Mutating a minibinder against an RNA-binding protein from Marinifilaceae

Target sequence, possibly a single domain of the protein: MRRSNTKKIDELIRQVLKENNLDGRLKEYELVNSWEKVIGKSVANATTEIYIRNRKLFVKVRSSVIRNELIMIREGLIRALNREAQANIIDDIVVR

Starting binder: PSREELEEFRRRIERELEEDAEEFIRELEREGGLSDEEVKRKARRFARRIVKKYFARAGGDPKKGKVVVRVLIKFIIRLLRRVFEEFMQ

Co-folded model of the target and the binder:
């Protein structure tokens, strides 16, 4: 009886957290907040916009040189950022 | 934002969530006689509403977004347990 009620509330909690994608959203913010750690302060300071949409990390930078460098190392960045988030959150980086 | 600004943002969000929770609880009390399924449906709808409301408050700031999601997870767990204890069999 008590165990059955505990299972019912735990399942409702799990359902609500999942249907609002709160675990996924937490990992997305952890990924974005790790940008400076992964890319370094110089590039982070040149970054004017950074967000995730549809499993893509969108990054806007002030310098065309930095933009080209990010494009060249994109695959390694995807792996490093997902590693920091401990999940496969993004599958692409779009540099603007 | 500074650590101090993020802490003030967190405290403000927590205070507003407490107010939202009390209003939701009063709504459940006013209706009375709700089945377990009706209570669950209302709680799920309430959770969706506050997630949308408070993510809008982060304004695209990833540090504020992390604060909001952490606060919401803790709040939803506590709220659902309270709703279960007070309104469900």
């Amino acid at each position: 009886m008590r165990r059955s009620n505990t299972k019912k509330i735990d399942e409702l909690i799990r359902q609500v957290l999942k249907e609002n994608n709160l675990d996924g959203r937490l990992k997305e913010y952890e990924l974005v907040n790790s940008w400076e750690k992964v890319i370094g302060k110089s590039v982070a300071n040149a970054t004017t916009e950074i967000y995730i949409r549809n499993r893509k990390l969108f990054v806007k930078v002030r310098s065309s040189v930095i933009r080209n460098e990010l494009i060249m190392i994109r695959e390694g960045l995807i792996r490093a950022l997902n590693r920091e988030a401990q999940a496969n959150i993004i599958d692409d980086i779009v540099v603007r | 934002p500074s650590r101090e600004e993020l802490e003030e943002f967190r405290r403000r969000i927590e205070r507003e969530l407490e107010e939202d929770a009390e209003e939701f609880i009063r709504e459940l009390e006013r209706e009375g006689g709700l089945s377990d399924e009706e209570v669950k449906r209302k709680a799920r709808r309430f959770a969706r509403r506050i997630v949308k409301k408070y993510f809008a408050r982060a304004g695209g700031d990833p540090k504020k977004g992390k604060v909001v999601v952490r606060v919401l997870i803790k709040f939803i767990i506590r709220l659902l347990r309270r709703v279960f204890e007070e309104f469900m069999q």

Every structure and binding outcome here was computed, and none was measured.

1. The takeaway for A47Q/L80I was that predicted binding held steady. On binder helix 3, Ile80 covered target Leu12, Ile13 and Val16 just as leucine had, suggesting that this hydrophobic patch accepted either shape. On helix 2, Gln47 reached further onto target Val16 than alanine, to no evident benefit. The starting design remained the baseline.

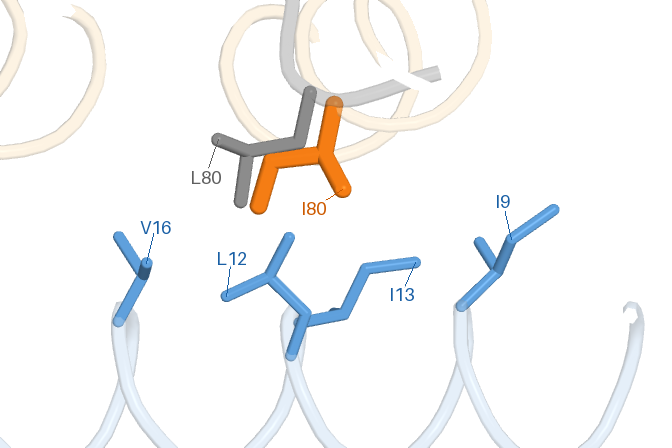
L80I beside target Ile9, Leu12, Ile13 and Val16, with the old side chain gray, the new one orange and target residues blue. In every panel, a dashed line is a polar contact in that particular model; the discussion ignores those that don't recur across predictions.

2. Carrying K63Q/V69P, both on helix 3, the binder was predicted to bind worse than the baseline. Val69 had rested against target Leu22, Arg25 and Leu26, whereas proline met only Tyr29. Binder position 63 lost just a faint touch on target Asn33. Reduced packing and proline's tendency to disturb helices were plausible causes, and the pair was dropped.

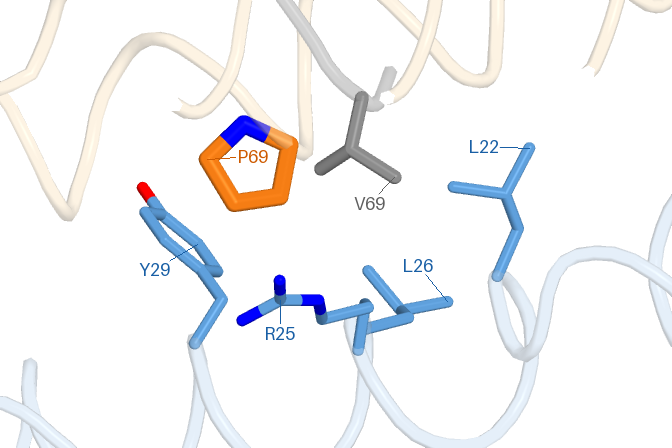
V69P with target Leu22, Arg25, Leu26 and Tyr29.

3. The effect of F55L/I76T on modelled target engagement was a large improvement. On helix 2, Phe55 had spanned target Leu22, Arg25 and Tyr29, while leucine kept only Arg25. On helix 3, position 76 moved from target Leu17 to Val16, and binder Arg44 added packing against target Gln15. Removing a bulky ring may have let the helices settle, though neither mutation was tested alone. This became the baseline.

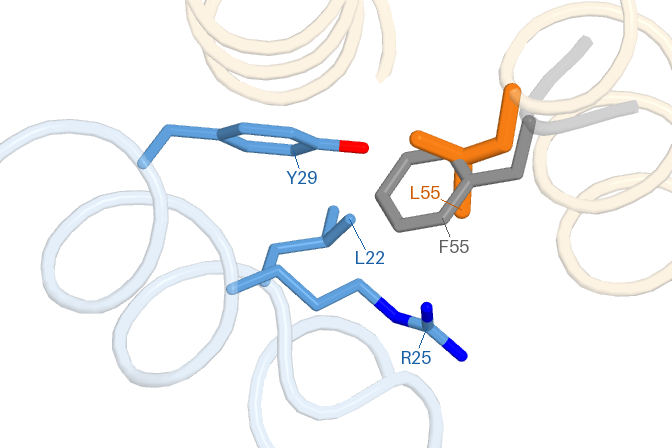
F55L with target Leu22, Arg25 and Tyr29.

4. For A47V/F84H, predicted binding stayed about level. Val47 leaned on target Val16. Near the end of helix 3, Phe84 had contacted target Asn5, Lys8 and Ile9, and the more polar histidine retained only Ile9. A new salt bridge from binder Arg81 to target Asp10 may have offset the loss. Neither mutation was kept.

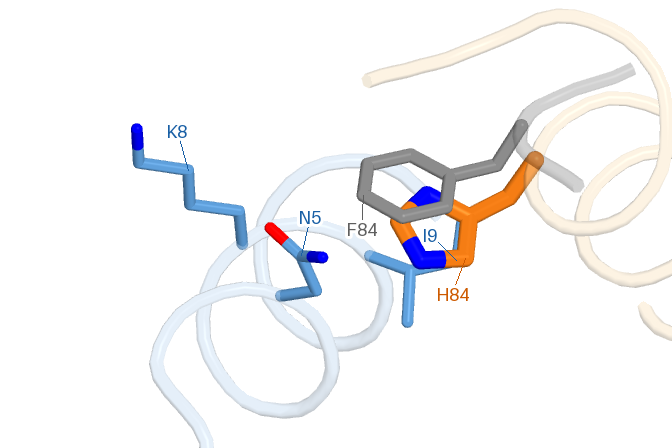
F84H with target Asn5, Lys8 and Ile9.

5. With L55A/K66L, the binder was expected to bind better than the baseline. Ala55 only grazed target Arg25. On helix 3, Lys66 had lain against target Tyr29 and Glu30, while leucine met Tyr29 and Asn33, offering the ring a nonpolar partner. Binder Arg70 left target Leu26 for a salt bridge with Glu30, and binder Ile73 picked up Leu26. That rearrangement may explain the gain, and both mutations were carried forward.

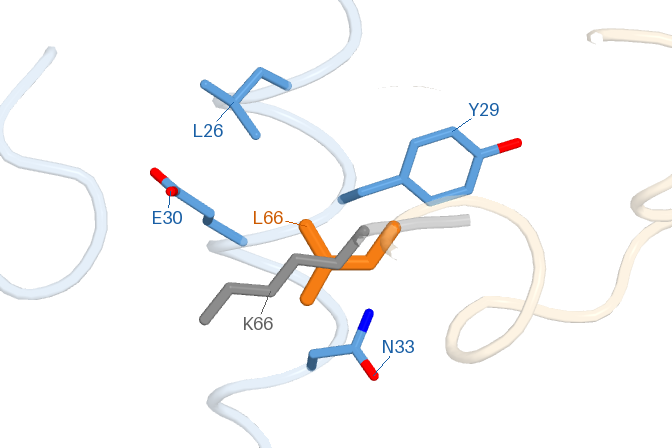
K66L with target Leu26, Tyr29, Glu30 and Asn33.

6. V51K/K63Q reduced modelled engagement sharply. On helix 2, Val51 had fitted against target Asn20 and Leu22. Lysine stayed on Asn20 and hydrogen-bonded to its backbone, but abandoned Leu22. Binder position 63 remained marginal, so replacing a compact hydrophobic group with a charge at 51 seemed the likelier cause. The baseline stood.

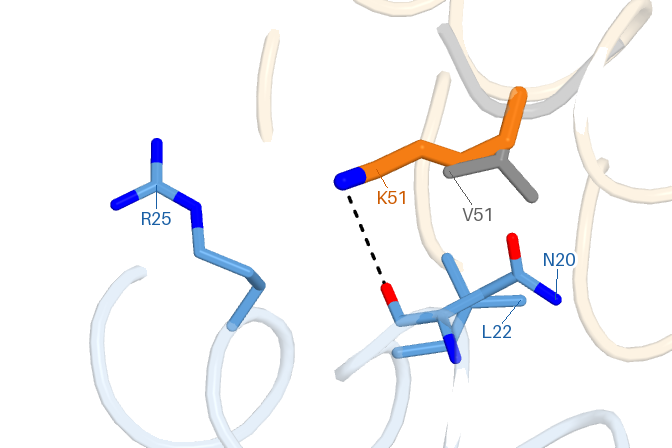
V51K with target Asn20, Leu22 and Arg25.

7. The verdict on R48Q/P62E was that predicted binding deteriorated greatly. Position 48, on helix 2, was peripheral before and after. At the start of helix 3, Pro62 had touched target Val32 and made a backbone hydrogen bond to Asn33. Glutamate kept both and added target Tyr29, so the contacts did not explain the drop. Losing proline's rigidity or placing a charge by nonpolar surface may have mattered. Both mutations were discarded.

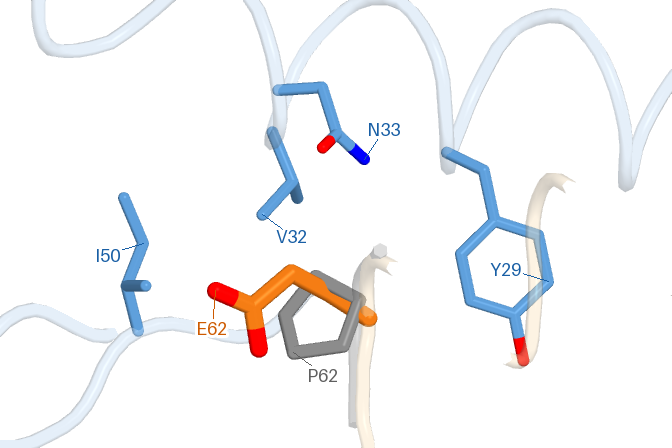
P62E with target Tyr29, Val32, Asn33 and Ile50.

8. Carrying A58M/P62I, the binder was predicted to bind worse. On helix 2, Ala58 had skimmed target Tyr29, whereas Met58 made a backbone hydrogen bond to it and lay against Arg25. Ile62 contacted target Tyr29, Val32 and Asn33 but lacked proline's backbone hydrogen bond to Asn33. The added contacts brought no net benefit, and the baseline stayed.

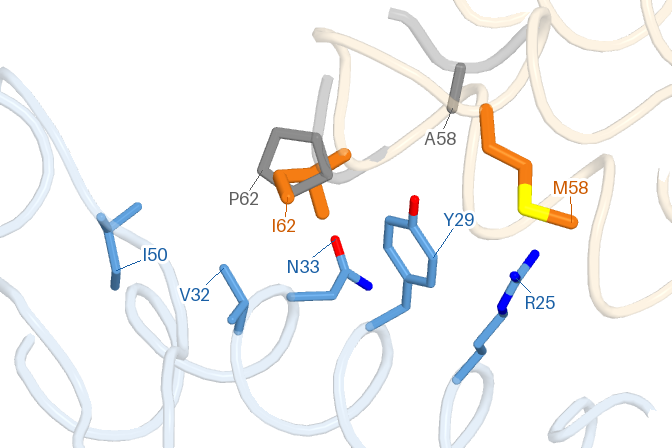
P62I and A58M with target Arg25, Tyr29, Val32, Asn33 and Ile50.

9. The effect of V69E/F84L on computed engagement was a large reduction. Leu84 preserved phenylalanine's contacts with target Ile9 and Leu12. Glu69 formed a salt bridge with target Arg25 but gave up valine's hold on Leu26 and Tyr29. The binder shifted, separating its Val51 from target Leu22 and its Pro62 from target Val32. An ion pair apparently could not replace nonpolar packing, and the variant was dropped.

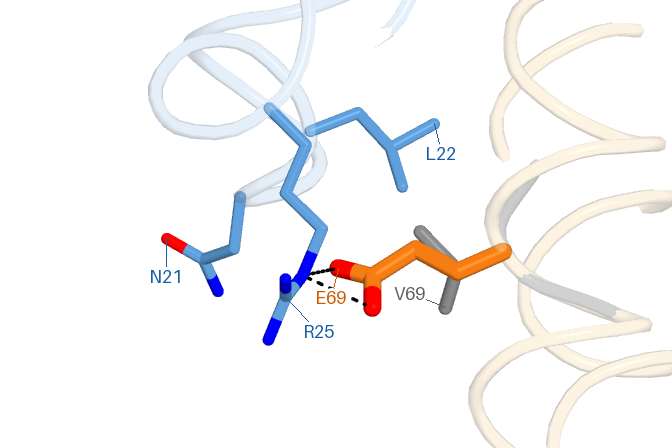
V69E with target Asn21, Leu22 and Arg25, the old binder superimposed on the new pose.

10. For A47I/G65M, predicted binding fell steeply. Ile47 met target Val16, as glutamine and valine had in neutral rounds. On helix 3, Gly65 had scarcely reached target Tyr29, while methionine pressed against it and binder Val69 lost its contact with that ring. Crowding from position 65 was therefore a reasonable suspect. Neither mutation was retained.

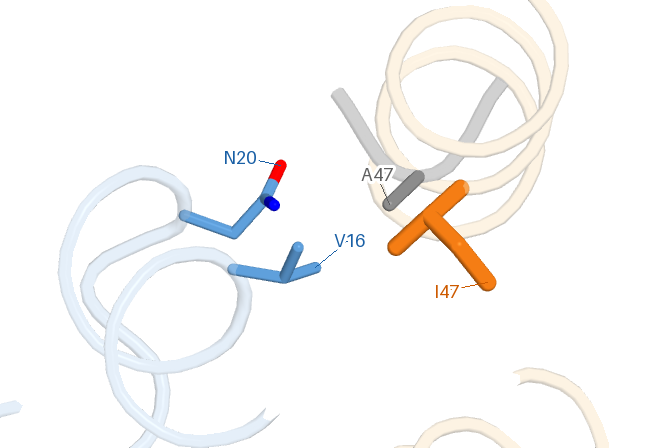
A47I with target Val16 and Asn20.

11. With L72I/I77V, the binder was expected to bind much like the baseline, which stayed in place. Both helix 3 positions kept their partners, target Leu22 for 72 and target Ile13 for 77. These sites seemed to tolerate modest changes in aliphatic shape and size.

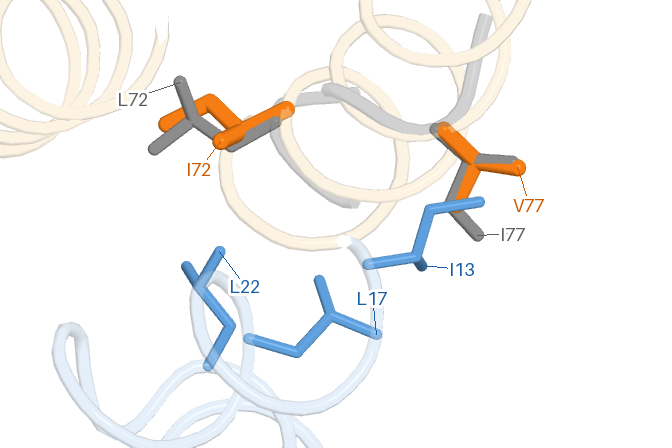
I77V and L72I with target Ile13, Leu17 and Leu22.

12. P62N/K63L left modelled engagement comparable to the baseline. Asn62 preserved proline's contacts with target Val32 and Asn33 and added a hydrogen bond to the backbone of target Ile50, while binder Leu63 stayed peripheral. Proline was thus replaceable, perhaps because asparagine is also compact and suits the start of a helix. The pair was not adopted.

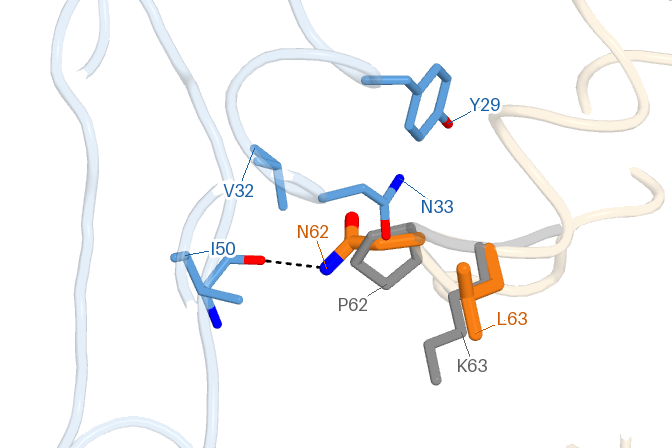
P62N and K63L with target Tyr29, Val32, Asn33 and Ile50.

13. The takeaway for V51I/V69F was that predicted binding held steady. Ile51 kept target Asn20 and Leu22, and Phe69 added Leu22 to valine's partners. Meanwhile binder Leu72 lost that same leucine, and binder Arg70 lost its bridge to target Glu30. Larger hydrophobic groups seemed to fit but mainly redistributed contacts, so the baseline was unchanged.

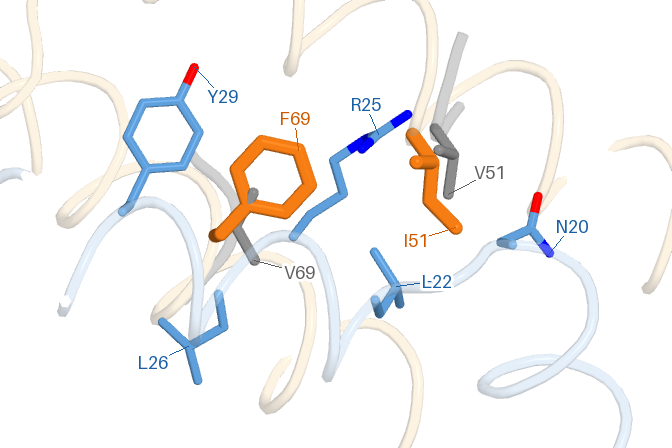
V69F and V51I with target Asn20, Leu22, Arg25, Leu26 and Tyr29.

14. Carrying V51R/L66E, the binder was predicted to bind far worse. Arg51 kept valine's partners and hydrogen-bonded to the backbone of target Asn20. Glu66 lost leucine's contacts with target Tyr29 and Asn33 and found no stable replacement. The binder moved, releasing its Pro62 from target Val32 and Asn33. Either new charge could have contributed, and both were discarded.

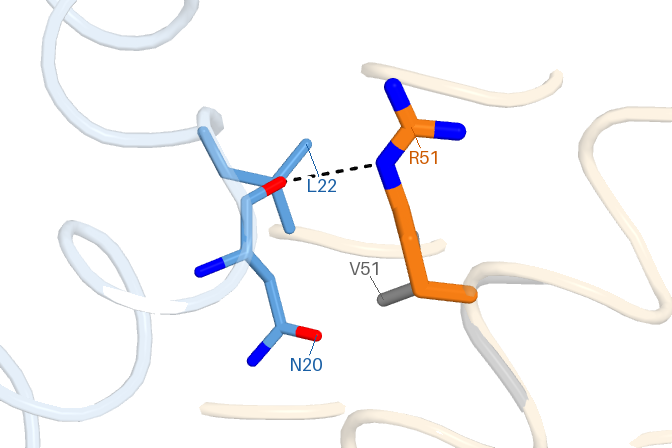
V51R with target Asn20 and Leu22, the old binder superimposed on the new pose.

15. L66Q/I77R greatly reduced computed engagement. Gln66 traded packing on target Tyr29 and Asn33 for a hydrogen bond to Glu28, and Arg77 traded target Ile13 for a salt bridge with Asp10. The binder repositioned, and its Arg44 lost the bridge to target Glu19. Polar links again appeared to be poor substitutes for hydrophobic contact, and the baseline stood.

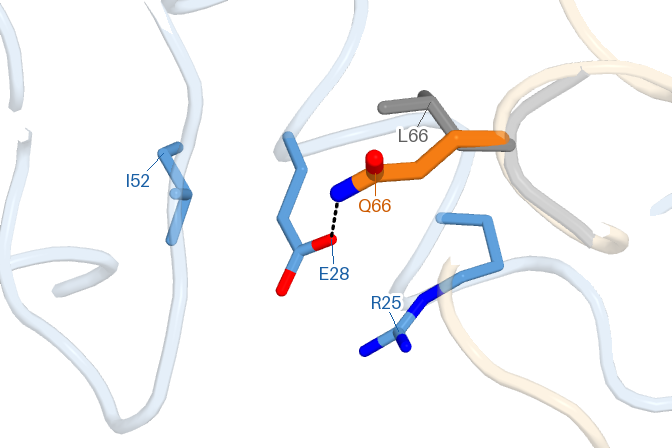
L66Q with target Arg25, Glu28 and Ile52, the old binder superimposed on the new pose.

16. For I73N/L80Q, predicted binding deteriorated severely. Along helix 3, Ile73 had covered target Leu17, Leu22 and Leu26, and Leu80 had covered target Ile13 and Val16. The variant could not be placed reliably, so its contacts were unknown. Polar amides probably suited this greasy surface badly, though their separate effects were unresolved. The pair was dropped.

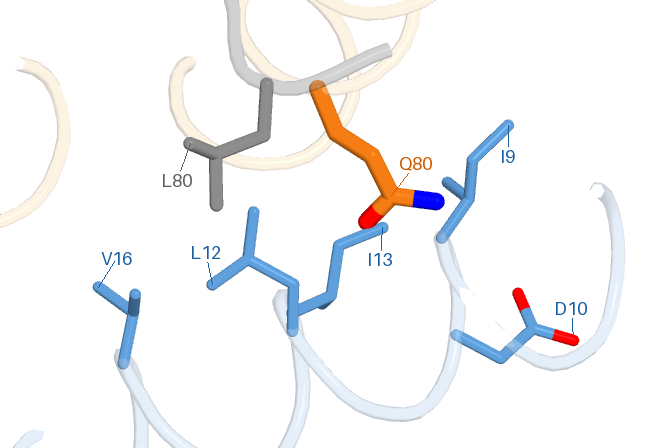
L80Q with target Ile9, Asp10, Leu12, Ile13 and Val16, the variant superimposed on the earlier design's pose.

17. With A55I/L66E, the binder was expected to bind like the baseline, which was retained. Ile55, like alanine, only brushed target Arg25. This time Glu66 stayed against target Tyr29 and hydrogen-bonded to Asn33, despite the nearby negative charge of target Glu30. Glutamate could therefore be accommodated, which pointed toward binder Arg51 as the larger problem in round 14.

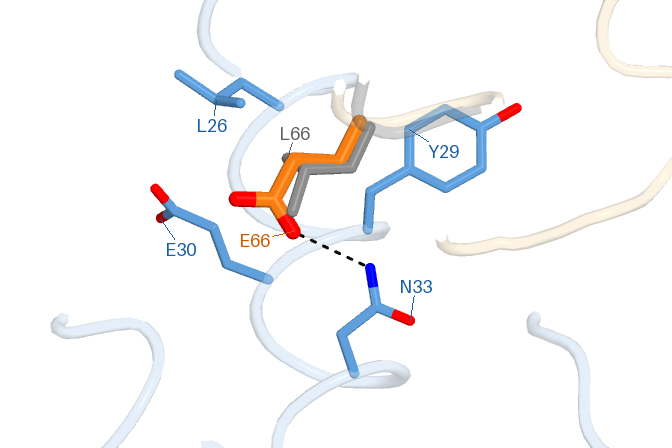
L66E with target Leu26, Tyr29, Glu30 and Asn33.

18. The effect of A55W/P62M on modelled engagement was a large reduction. Trp55 lay across target Arg25 and Tyr29, recalling the original phenylalanine. Met62 kept target Val32 and added Tyr29, but lost the backbone hydrogen bond to Asn33. Excess bulk around that tyrosine, the missing bond, or both may have been responsible. Neither mutation was kept.

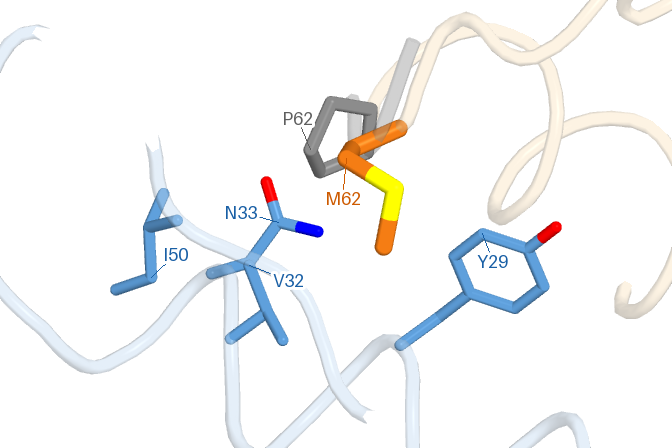
P62M with target Tyr29, Val32, Asn33 and Ile50.

19. The verdict on V69P/F84H was that predicted binding worsened greatly. Pro69 kept target Arg25 but lost Leu26 and Tyr29, while His84 kept target Ile9 and exchanged Leu12 for Asn5. The binder shifted, its Pro62 detached, and its Leu66 left target Tyr29. Histidine had been tolerated in round 4 and proline had accompanied the decline in round 2, making proline the likelier cause. The baseline stayed.

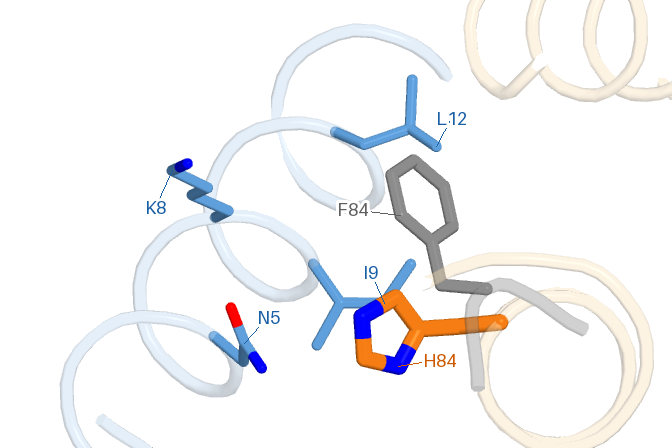
F84H with target Asn5, Lys8, Ile9 and Leu12.

The best design came from round 5 and differed from the start by F55A/K66L/I76T. It was predicted to bind far better than the starting binder, with a confidently modelled interface.

Final binder: PSREELEEFRRRIERELEEDAEEFIRELEREGGLSDEEVKRKARRFARRIVKKYAARAGGDPKKGLVVVRVLIKFTIRLLRRVFEEFMQ

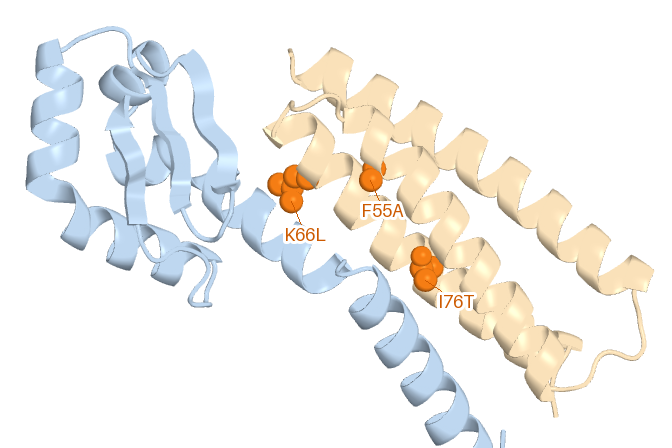
The final complex, with the target pale blue, the binder pale orange and side chains that differ from the start shown as orange spheres.

The predictions favored a continuous hydrophobic face on binder helix 3. Val69, Leu72 and Ile73 covered the patch around target Leu17, Leu22 and Leu26, while binder Ile77, Leu80 and Phe84 covered target Ile9, Leu12, Ile13 and Val16. Valine or isoleucine at binder position 51 supported this face from helix 2. Salt bridges flanked it, joining binder Arg44, Arg70 and Arg81 to target Glu19, Glu30 and Asp10, respectively.

Near target Tyr29, the predictions favored a nonaromatic residue at binder position 55, leucine at 66 (with glutamate tolerated in one pairing), and proline or asparagine at 62, bonded through its backbone to target Asn33. Further along, threonine at 76 accompanied the largest gain. Because mutations came in pairs, individual preferences remained inferences. The changes to avoid appeared to be positive charge at 51, proline or glutamate at 69, bulk at 62 or 65, and polar replacements at 73, 77 and 80, even where a new hydrogen bond or salt bridge formed.